A serine sits next to a proline in a short loop between two strands of the target, the cytosolic iron-sulfur protein assembly protein CIAO1 homolog from Pentapetalae. Both chains of our starting binder, an antibody Fv, meet at that serine.

Target sequence: MENSDCEAQFAEGNIELKELQTLEGHTDRVWSVAWKPGSAAAPPTLSSCSGDKTIRIWQMNPSTGLFHCKEVLDETHTRTVRSCAWSPNGEFLATASFDATTAIWKQVGDEYEVVTTLEVLCY

Starting design: VH: EVQLVQSGAEVKKPGSSVKVSCKASGGTFSISSISWVRQAPGQGLEWMGVIALLYGVTNYAQKFQGRVTITADESTSTAYMELSSLRSEDTAVYYCARRNLDISEERAVYWGQGTLVTVSS VL: NFMLTQPHSVSESPGKTVTISCTRSSGSIGEPDVQWYQQRPGSAPTTVIYENSKRPSGVPDRFSGSIDSSSNSASLTISGLKTEDEADYYCQSDDNDNYTEVFGGGTKLTVL

Computed backbone of the complex, before any changes:
Amino acid sequence: MENSDCEAQFAEGNIELKELQTLEGHTDRVWSVAWKPGSAAAPPTLSSCSGDKTIRIWQMNPSTGLFHCKEVLDETHTRTVRSCAWSPNGEFLATASFDATTAIWKQVGDEYEVVTTLEVLCY
Amino acid sequence: EVQLVQSGAEVKKPGSSVKVSCKASGGTFSISSISWVRQAPGQGLEWMGVIALLYGVTNYAQKFQGRVTITADESTSTAYMELSSLRSEDTAVYYCARRNLDISEERAVYWGQGTLVTVSS
Amino acid sequence: NFMLTQPHSVSESPGKTVTISCTRSSGSIGEPDVQWYQQRPGSAPTTVIYENSKRPSGVPDRFSGSIDSSSNSASLTISGLKTEDEADYYCQSDDNDNYTEVFGGGTKLTVL
């Protein structure tokens, strides 16, 4: 793979970005977003976490190409949710908060349930 | 300006098929979806299906599954709807409707002028 | 899968205000967005409201759309009614679970 000269070419107009959608719903700063791993046949799914103490799960409708809020993960964290990350197979979502915990969520059908809460020791 | 121009009226016999075209102009065809909606005389709007070009997906209403095929030709910016095994109750005006994903454009749905399909013996 | 229910007909005098409702049977109205279409007799539908409350270019500002989550309904409001507003009106929203588009049954507006 010869890409050193391609780096200069990448800087100038080889890729154009188009904004397709703004995902609205969070009422405070969004700190992290993460794509859910999955097969090409599954609808793209994205998580976002926020100072509003929630995580939102967004899923694309493949017939329209538009994302919608599939679920709001709330009533678990008592402070800003600072980070979210999916397990490699997409089965679990970890959410880390300034409340000194990390929640582990599992998808059960169309919903997400907390299966455990880990305490984070801050030193 | 976004415009959708459909093929002309058709008279068909029961058991035959019809293929209606919908040529789009304006906007970016490849990041849009084209829906097909029909309206029987004196009735409301009935959704038949959609082709979403960005992801190459088609979906059909259950009522038409197995009888309807929606396709598109990006080189001509034209969508097609083919309805097979026609019956007299398929007599209707058939509309195409376009939704654009490009946020820099007005994302209202734009409608074709309609194509009357009459199914009679 | 859900239904959108509209009144069969509404009527009102020129210059007055009319509201046409669109009630969603399950799930939350407005998520996905609600569209409103006007269809004059003999004509194709045209969009008067999209994305719950936005007006396309050329649609007068006397047309407005709103969402009421407590009644789980959308409303199309037309103020300053004109005789040219006499038409059928349809609400529409997507079904994000079944990947279909759902239309209301339509409302015939008569301007007396």

Every structure and outcome here reflects a computer model's view of the interface, not a laboratory measurement. Residues are numbered sequentially along each chain, without an antibody numbering scheme, and our serine is target S63. Each round is compared with the reference, the best design so far.

## Round 1: heavy-chain A52R

Problem: Heavy-chain A52, in CDR-H2, rests against target S63. Is the A52R variant predicted to bind more strongly than the starting design?

Solution: No, more weakly, so alanine stays. The model cannot place this variant reliably, but arginine is plausibly too long for a position so close to the target loop.

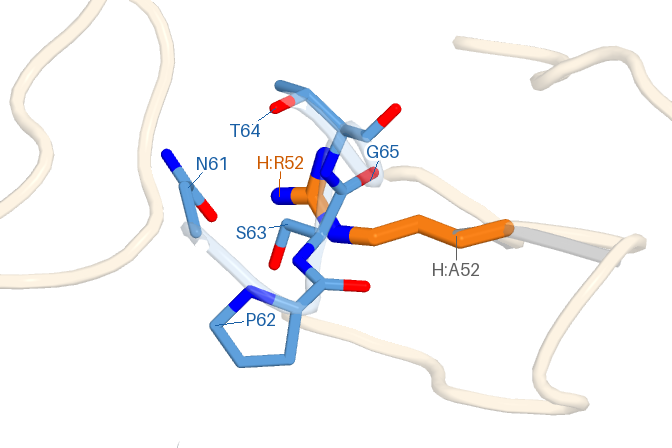
Heavy-chain A52R laid onto the earlier pose, with the old side chain gray, the new one orange and target N61 through G65 blue. Throughout, dashed lines are the polar contacts of just the one model drawn; the description keeps to bonds found in a majority of the models.

## Round 2: light-chain N96S

Problem: Light-chain N96, in CDR-L3, hydrogen-bonds to target N61 and lies against target H68. What does N96S do to the predicted strength of the complex?

Solution: It weakens it, and we keep asparagine. No dependable pose emerges. Serine is also polar, but it may be too short to reach the same partners.

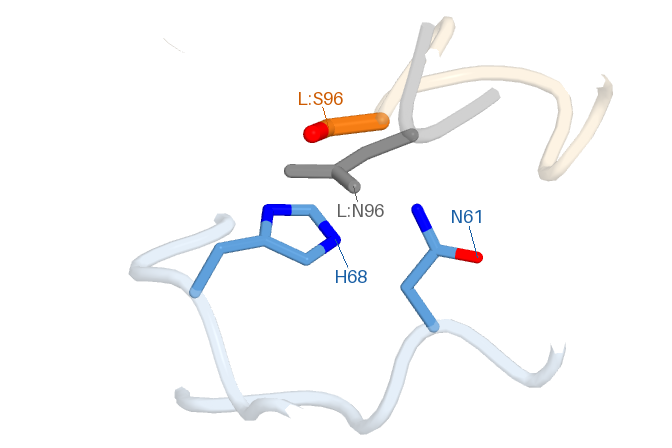
Light-chain N96S beside target N61 and H68.

## Round 3: heavy-chain I103R

Problem: Heavy-chain I103, in CDR-H3, touches target E19. Can you tell whether I103R loses or gains predicted affinity?

Solution: It gains, and becomes the reference. Arginine lies against target L20 and hydrogen-bonds to its backbone. The pose shifts too: heavy-chain S33 and A52 engage target P62, and heavy-chain V57 reaches target P43. Meanwhile, heavy-chain R107 gives up its own bond to target L20, and light-chain Y99 loses its backbone bond to target S63. The benefit may come from this reseating as much as from the arginine's bond.

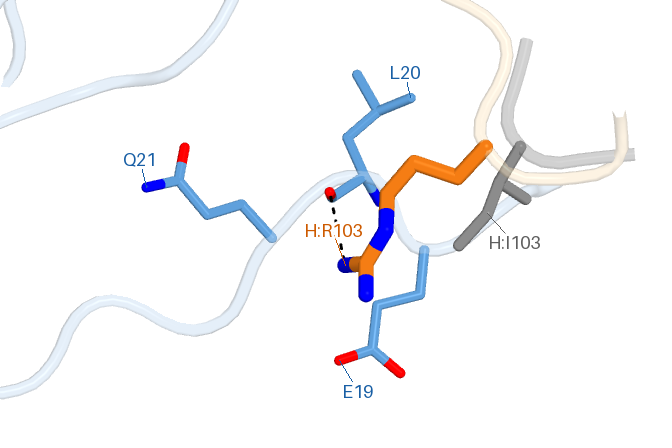
Heavy-chain I103R near target E19, L20 and Q21, with the old binder laid onto the new pose.

## Round 4: heavy-chain R103M

Problem: Suppose we introduce heavy-chain R103M, replacing the arginine that now holds target L20. What happens to modelled binding?

Solution: Binding decreases, so arginine stays. Methionine spreads along target E19 through T22 and makes a backbone-to-backbone hydrogen bond with E19. However, the side-chain bond to target L20 is gone, and the pose moves, separating heavy-chain S33 and A52 from target P62 and heavy-chain Y55 from target P44. Broader local contact apparently fails to repay those losses.

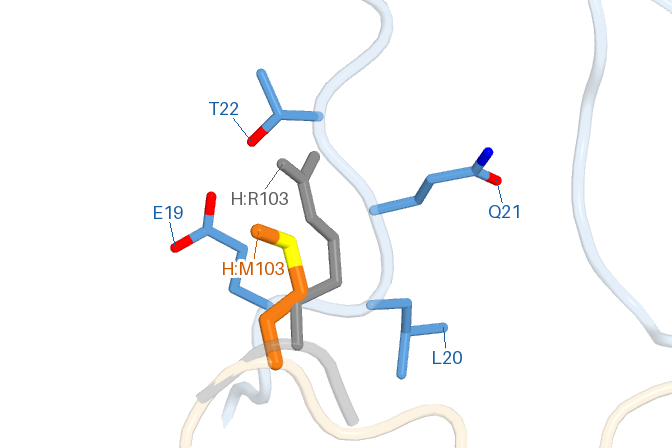
Heavy-chain R103M along target E19 through T22, with the old binder laid onto the new pose.

## Round 5: heavy-chain R99L

Problem: Heavy-chain R99, in CDR-H3, presses against target S63. Does R99L give the target a stronger predicted partner?

Solution: No, a far weaker one, and the reference stands. There is no trustworthy pose to inspect. Leucine lacks arginine's reach, charge and hydrogen-bond donors, any of which could matter beside this polar loop.

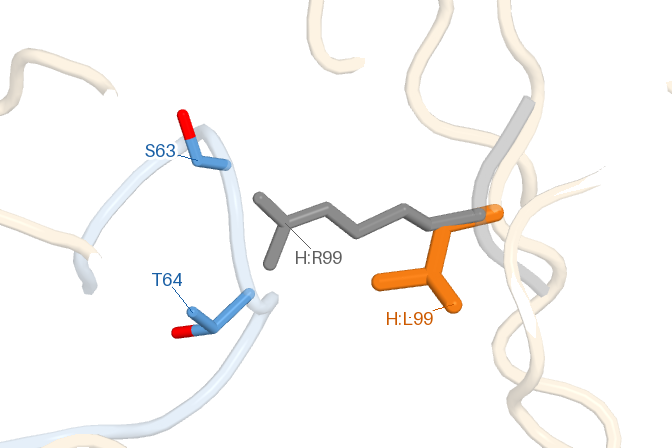
Heavy-chain R99L laid onto the earlier pose, beside target S63 and T64.

## Round 6: heavy-chain R99H

Problem: Heavy-chain R99H puts a polar ring where arginine meets target S63. Is this variant expected to bind more strongly than the reference?

Solution: No, far more weakly, again without a reliable pose. We keep arginine. Since neither leucine nor histidine substitutes, polarity alone seems insufficient, and length or a sustained positive charge probably matters.

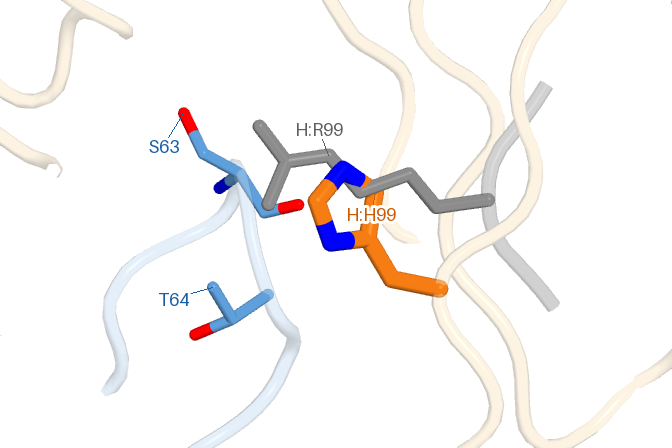
Heavy-chain R99H beside target S63 and T64.

## Round 7: heavy-chain R107Y

Problem: Heavy-chain R107, in CDR-H3, now only grazes target T64 and L66. What does R107Y do to the computed strength of the complex?

Solution: It weakens it, so arginine remains. Tyrosine hydrogen-bonds to the backbone of target L20, and its CDR-H3 neighbours gain contacts with target E19 and L66. Yet heavy-chain S33, V57 and R99 lose contacts with target P62, P43 and S63, respectively. As in round 4, trading away the hold around target P62 looks costly.

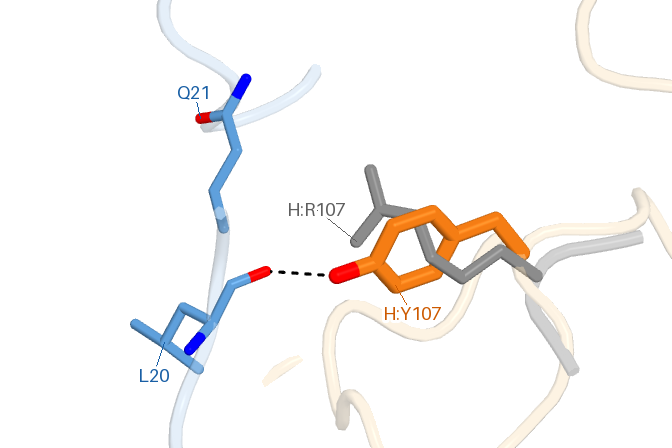
Heavy-chain R107Y near target L20 and Q21, with the old binder laid onto the new pose.

## Round 8: heavy-chain Y55L

Problem: Heavy-chain Y55, in CDR-H2, covers target P44 and M60. Would you expect Y55L to lose or gain affinity?

Solution: It loses predicted affinity, and tyrosine stays. Leucine touches the same residues, but heavy-chain V57 parts from target P43 and light-chain D94 from target T64. A broad aromatic ring may seat the binder on this nonpolar patch better than a branched side chain does.

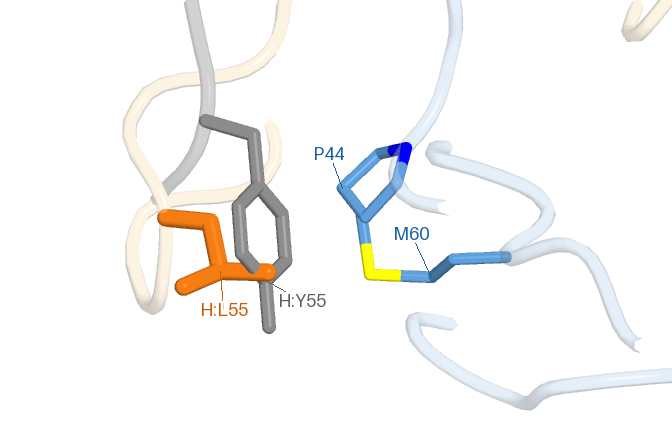
Heavy-chain Y55L beside target P44 and M60.

## Round 9: heavy-chain Y55A

Problem: Now take heavy-chain Y55A, which trims the side chain over target P44 and M60 to a methyl group. What happens to predicted binding?

Solution: It decreases, leaving the reference unchanged. Alanine scarcely reaches target M60 and P62. The binder shifts, gaining contacts with target E19, S63 and L66 while losing others with target P62 and P43. Both substitutions suggest that this patch needs tyrosine's larger surface.

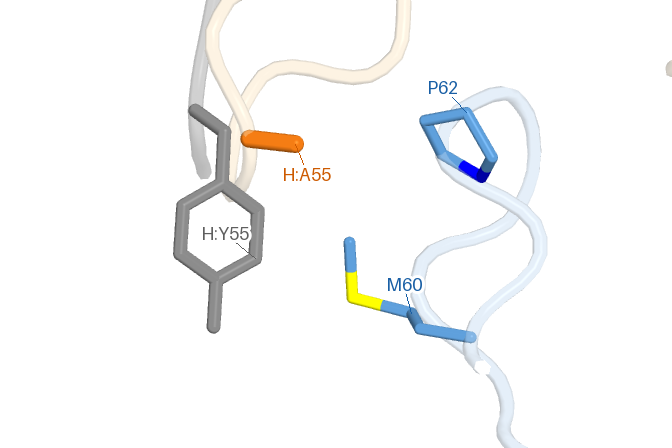
Heavy-chain Y55A near target M60 and P62, with the old binder laid onto the new pose.

## Round 10: heavy-chain V57I

Problem: Heavy-chain V57, in CDR-H2, nestles against target A42, P43 and P62. Does V57I give the target a stronger partner in the model?

Solution: No, a roughly equivalent one, so we retain valine. Isoleucine keeps only the contact with target P62. A branched nonpolar side chain against that proline may be all this position needs.

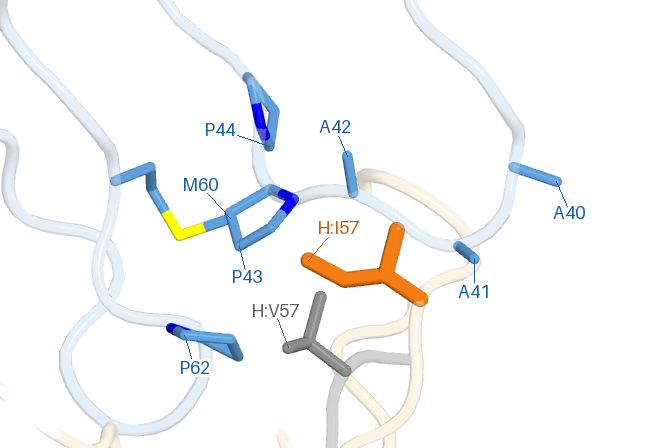
Heavy-chain V57I with target A40 through P44, M60 and P62.

## Round 11: light-chain Y99M

Problem: Light-chain Y99, in CDR-L3, hydrogen-bonds to target Q59 and H68 and also contacts target N61 and P62. Is the Y99M variant a stronger predicted binder?

Solution: No, it is about equivalent, and tyrosine is retained. Methionine lies against target P43, Q59 and P62 without those hydrogen bonds. Nonpolar contact may compensate, or the bonds may offer little advantage over bonds to water.

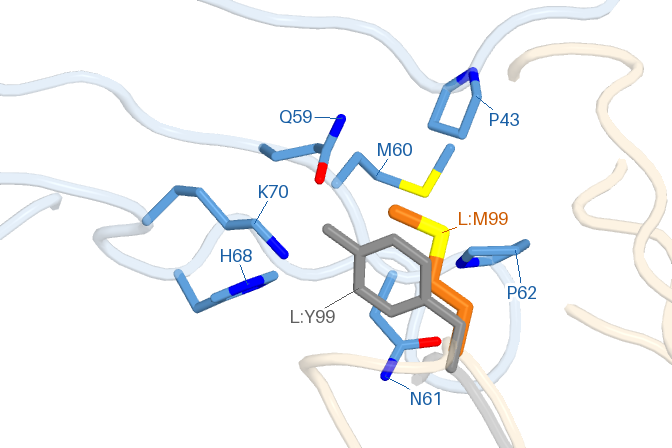
Light-chain Y99M with target P43, Q59, N61, P62 and H68.

## Round 12: heavy-chain L101S

Problem: Heavy-chain L101, in CDR-H3, leans on target G65. What does L101S do to the modelled strength of the complex?

Solution: It strengthens it, giving us a new reference. Serine touches target L66, while heavy-chain R99 gains a hydrogen bond to the backbone of target S63 and light-chain D94 gains one to target N61. Some contacts go, including the backbone bond between light-chain N96 and target H68. A small polar residue probably lets its neighbours settle more comfortably around the loop.

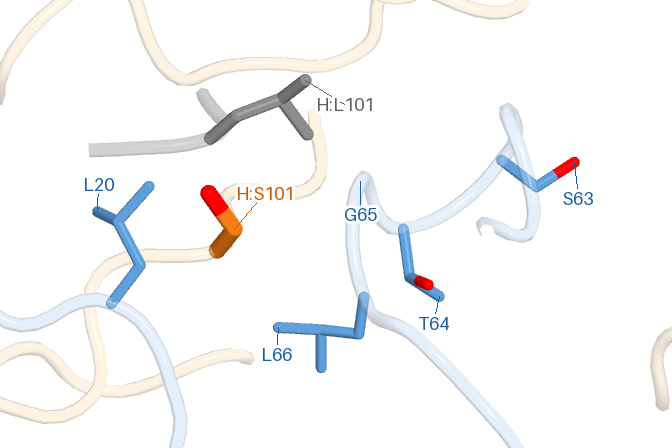
Heavy-chain L101S with target L20 and S63 through L66.

## Round 13: light-chain E101L

Problem: Light-chain E101, in CDR-L3, touches target S63 and hydrogen-bonds to it. Does E101L lose or gain computed affinity?

Solution: It loses a great deal, so glutamate stays. The model finds no convincing pose. Leucine's side chain cannot accept a hydrogen bond, which likely leaves the target serine facing a greasy surface in place of a polar partner.

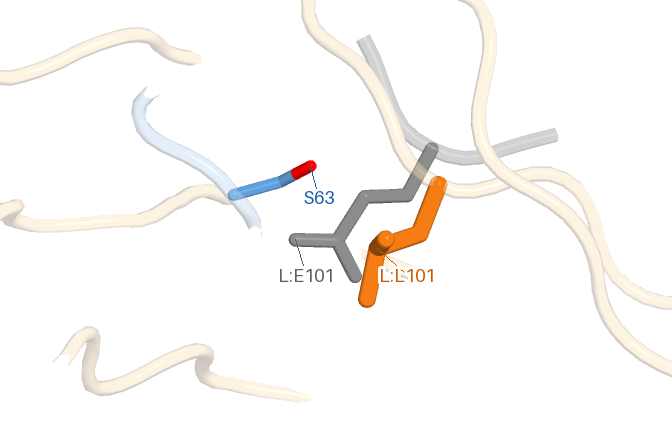
Light-chain E101L beside target S63.

## Round 14: heavy-chain S101Y

Problem: Heavy-chain S101 sits against target L66. If we introduce S101Y, what happens to predicted binding?

Solution: It falls sharply, and we keep serine. The variant's pose is too uncertain to read. With serine preferred over both leucine and tyrosine, limited room is a reasonable inference.

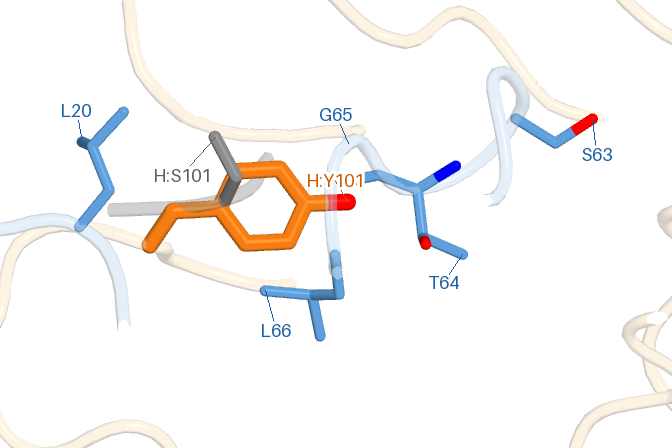
Heavy-chain S101Y with target L20 and S63 through L66.

## Round 15: heavy-chain R103V

Problem: Heavy-chain R103 now rests on target E19 and L20 without its earlier hydrogen bond. Does R103V offer the target a stronger predicted partner?

Solution: No, a comparable one, so arginine carries forward. Valine only brushes those residues. Heavy-chain S101 gains a hydrogen bond to the backbone of target T64 as heavy-chain R99 loses its bond to target S63, and these changes may balance. Arginine's earlier advantage over isoleucine and methionine may therefore depend on the surrounding sequence and pose.

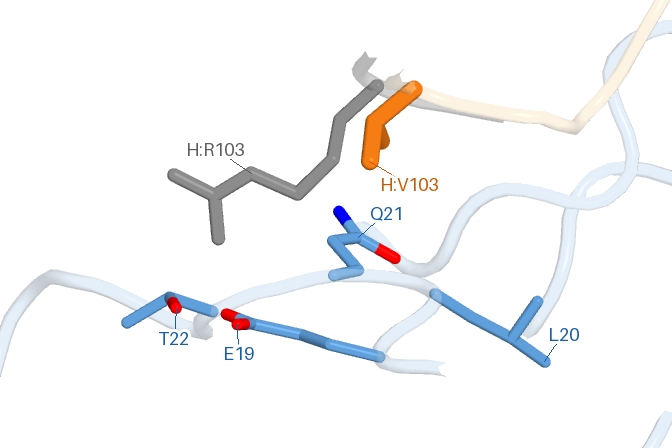
Heavy-chain R103V along target E19 through T22.

## Round 16: heavy-chain A52N

Problem: Heavy-chain A52 now contacts target M60 and P62. Is the A52N variant predicted to bind more strongly than the reference?

Solution: Yes, and it becomes the reference. Asparagine preserves both contacts and adds a hydrogen bond to the backbone of target P62. Heavy-chain S33 moves its bond from that backbone to the backbone of target S63, where heavy-chain R99 loses one, and light-chain N96 regains its backbone bond to target H68. A compact amide seems to supply a donor without the bulk of the arginine in round 1.

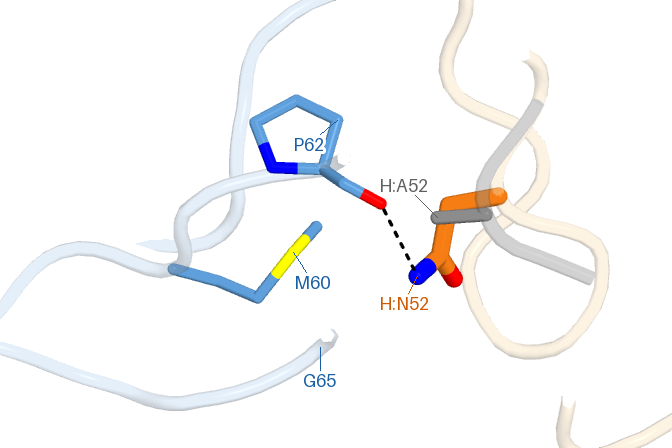
Heavy-chain A52N with target M60, P62 and G65.

## What the target wants from a binder

The best design combines heavy-chain A52N+L101S+I103R. It is predicted to bind far better than the start, with moderate confidence in its modelled interface.

Final design: VH: EVQLVQSGAEVKKPGSSVKVSCKASGGTFSISSISWVRQAPGQGLEWMGVINLLYGVTNYAQKFQGRVTITADESTSTAYMELSSLRSEDTAVYYCARRNSDRSEERAVYWGQGTLVTVSS VL: NFMLTQPHSVSESPGKTVTISCTRSSGSIGEPDVQWYQQRPGSAPTTVIYENSKRPSGVPDRFSGSIDSSSNSASLTISGLKTEDEADYYCQSDDNDNYTEVFGGGTKLTVL

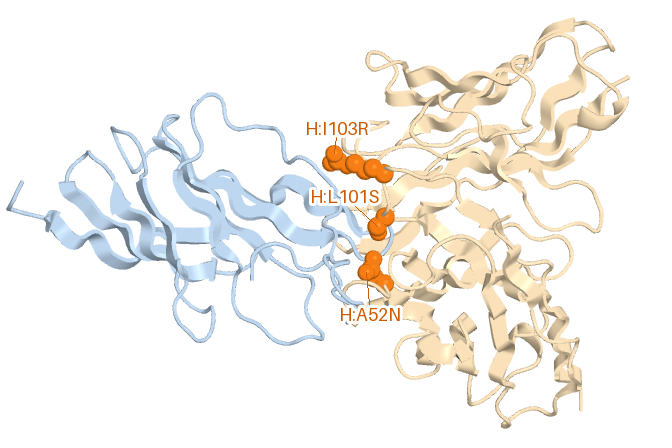
The whole final complex, with the target pale blue, the binder pale orange and the side chains of heavy-chain A52N+L101S+I103R as orange spheres.

The predictions favor well-fitted polar partners around target N61 through T64. Light-chain N96 offers an amide to target N61, and light-chain E101 an acceptor to target S63. Compact donors at heavy-chain N52, S33 and S101 meet the backbone of target P62, S63 and T64, respectively. Arginine is strongly preferred at heavy-chain 99, although the final contacts do not explain why.

Beside that loop, the predictions favor an aromatic ring at heavy-chain 55 over target P44, M60 and F67, and valine or isoleucine at heavy-chain 57. Heavy-chain D102 forms a salt bridge with target K18, though no mutation tests its worth. There is some freedom at light-chain 99, which tolerates methionine, and at heavy-chain 103, which tolerates valine when heavy-chain S101 is present.

The predictions argue against arginine at heavy-chain 52, bulk at heavy-chain 101, tyrosine at heavy-chain 107 and smaller side chains at heavy-chain 55, and against shortening light-chain N96 or making light-chain E101 nonpolar. They also disfavor poses that gain contacts near target E19 and L66 while loosening the hold on target P62.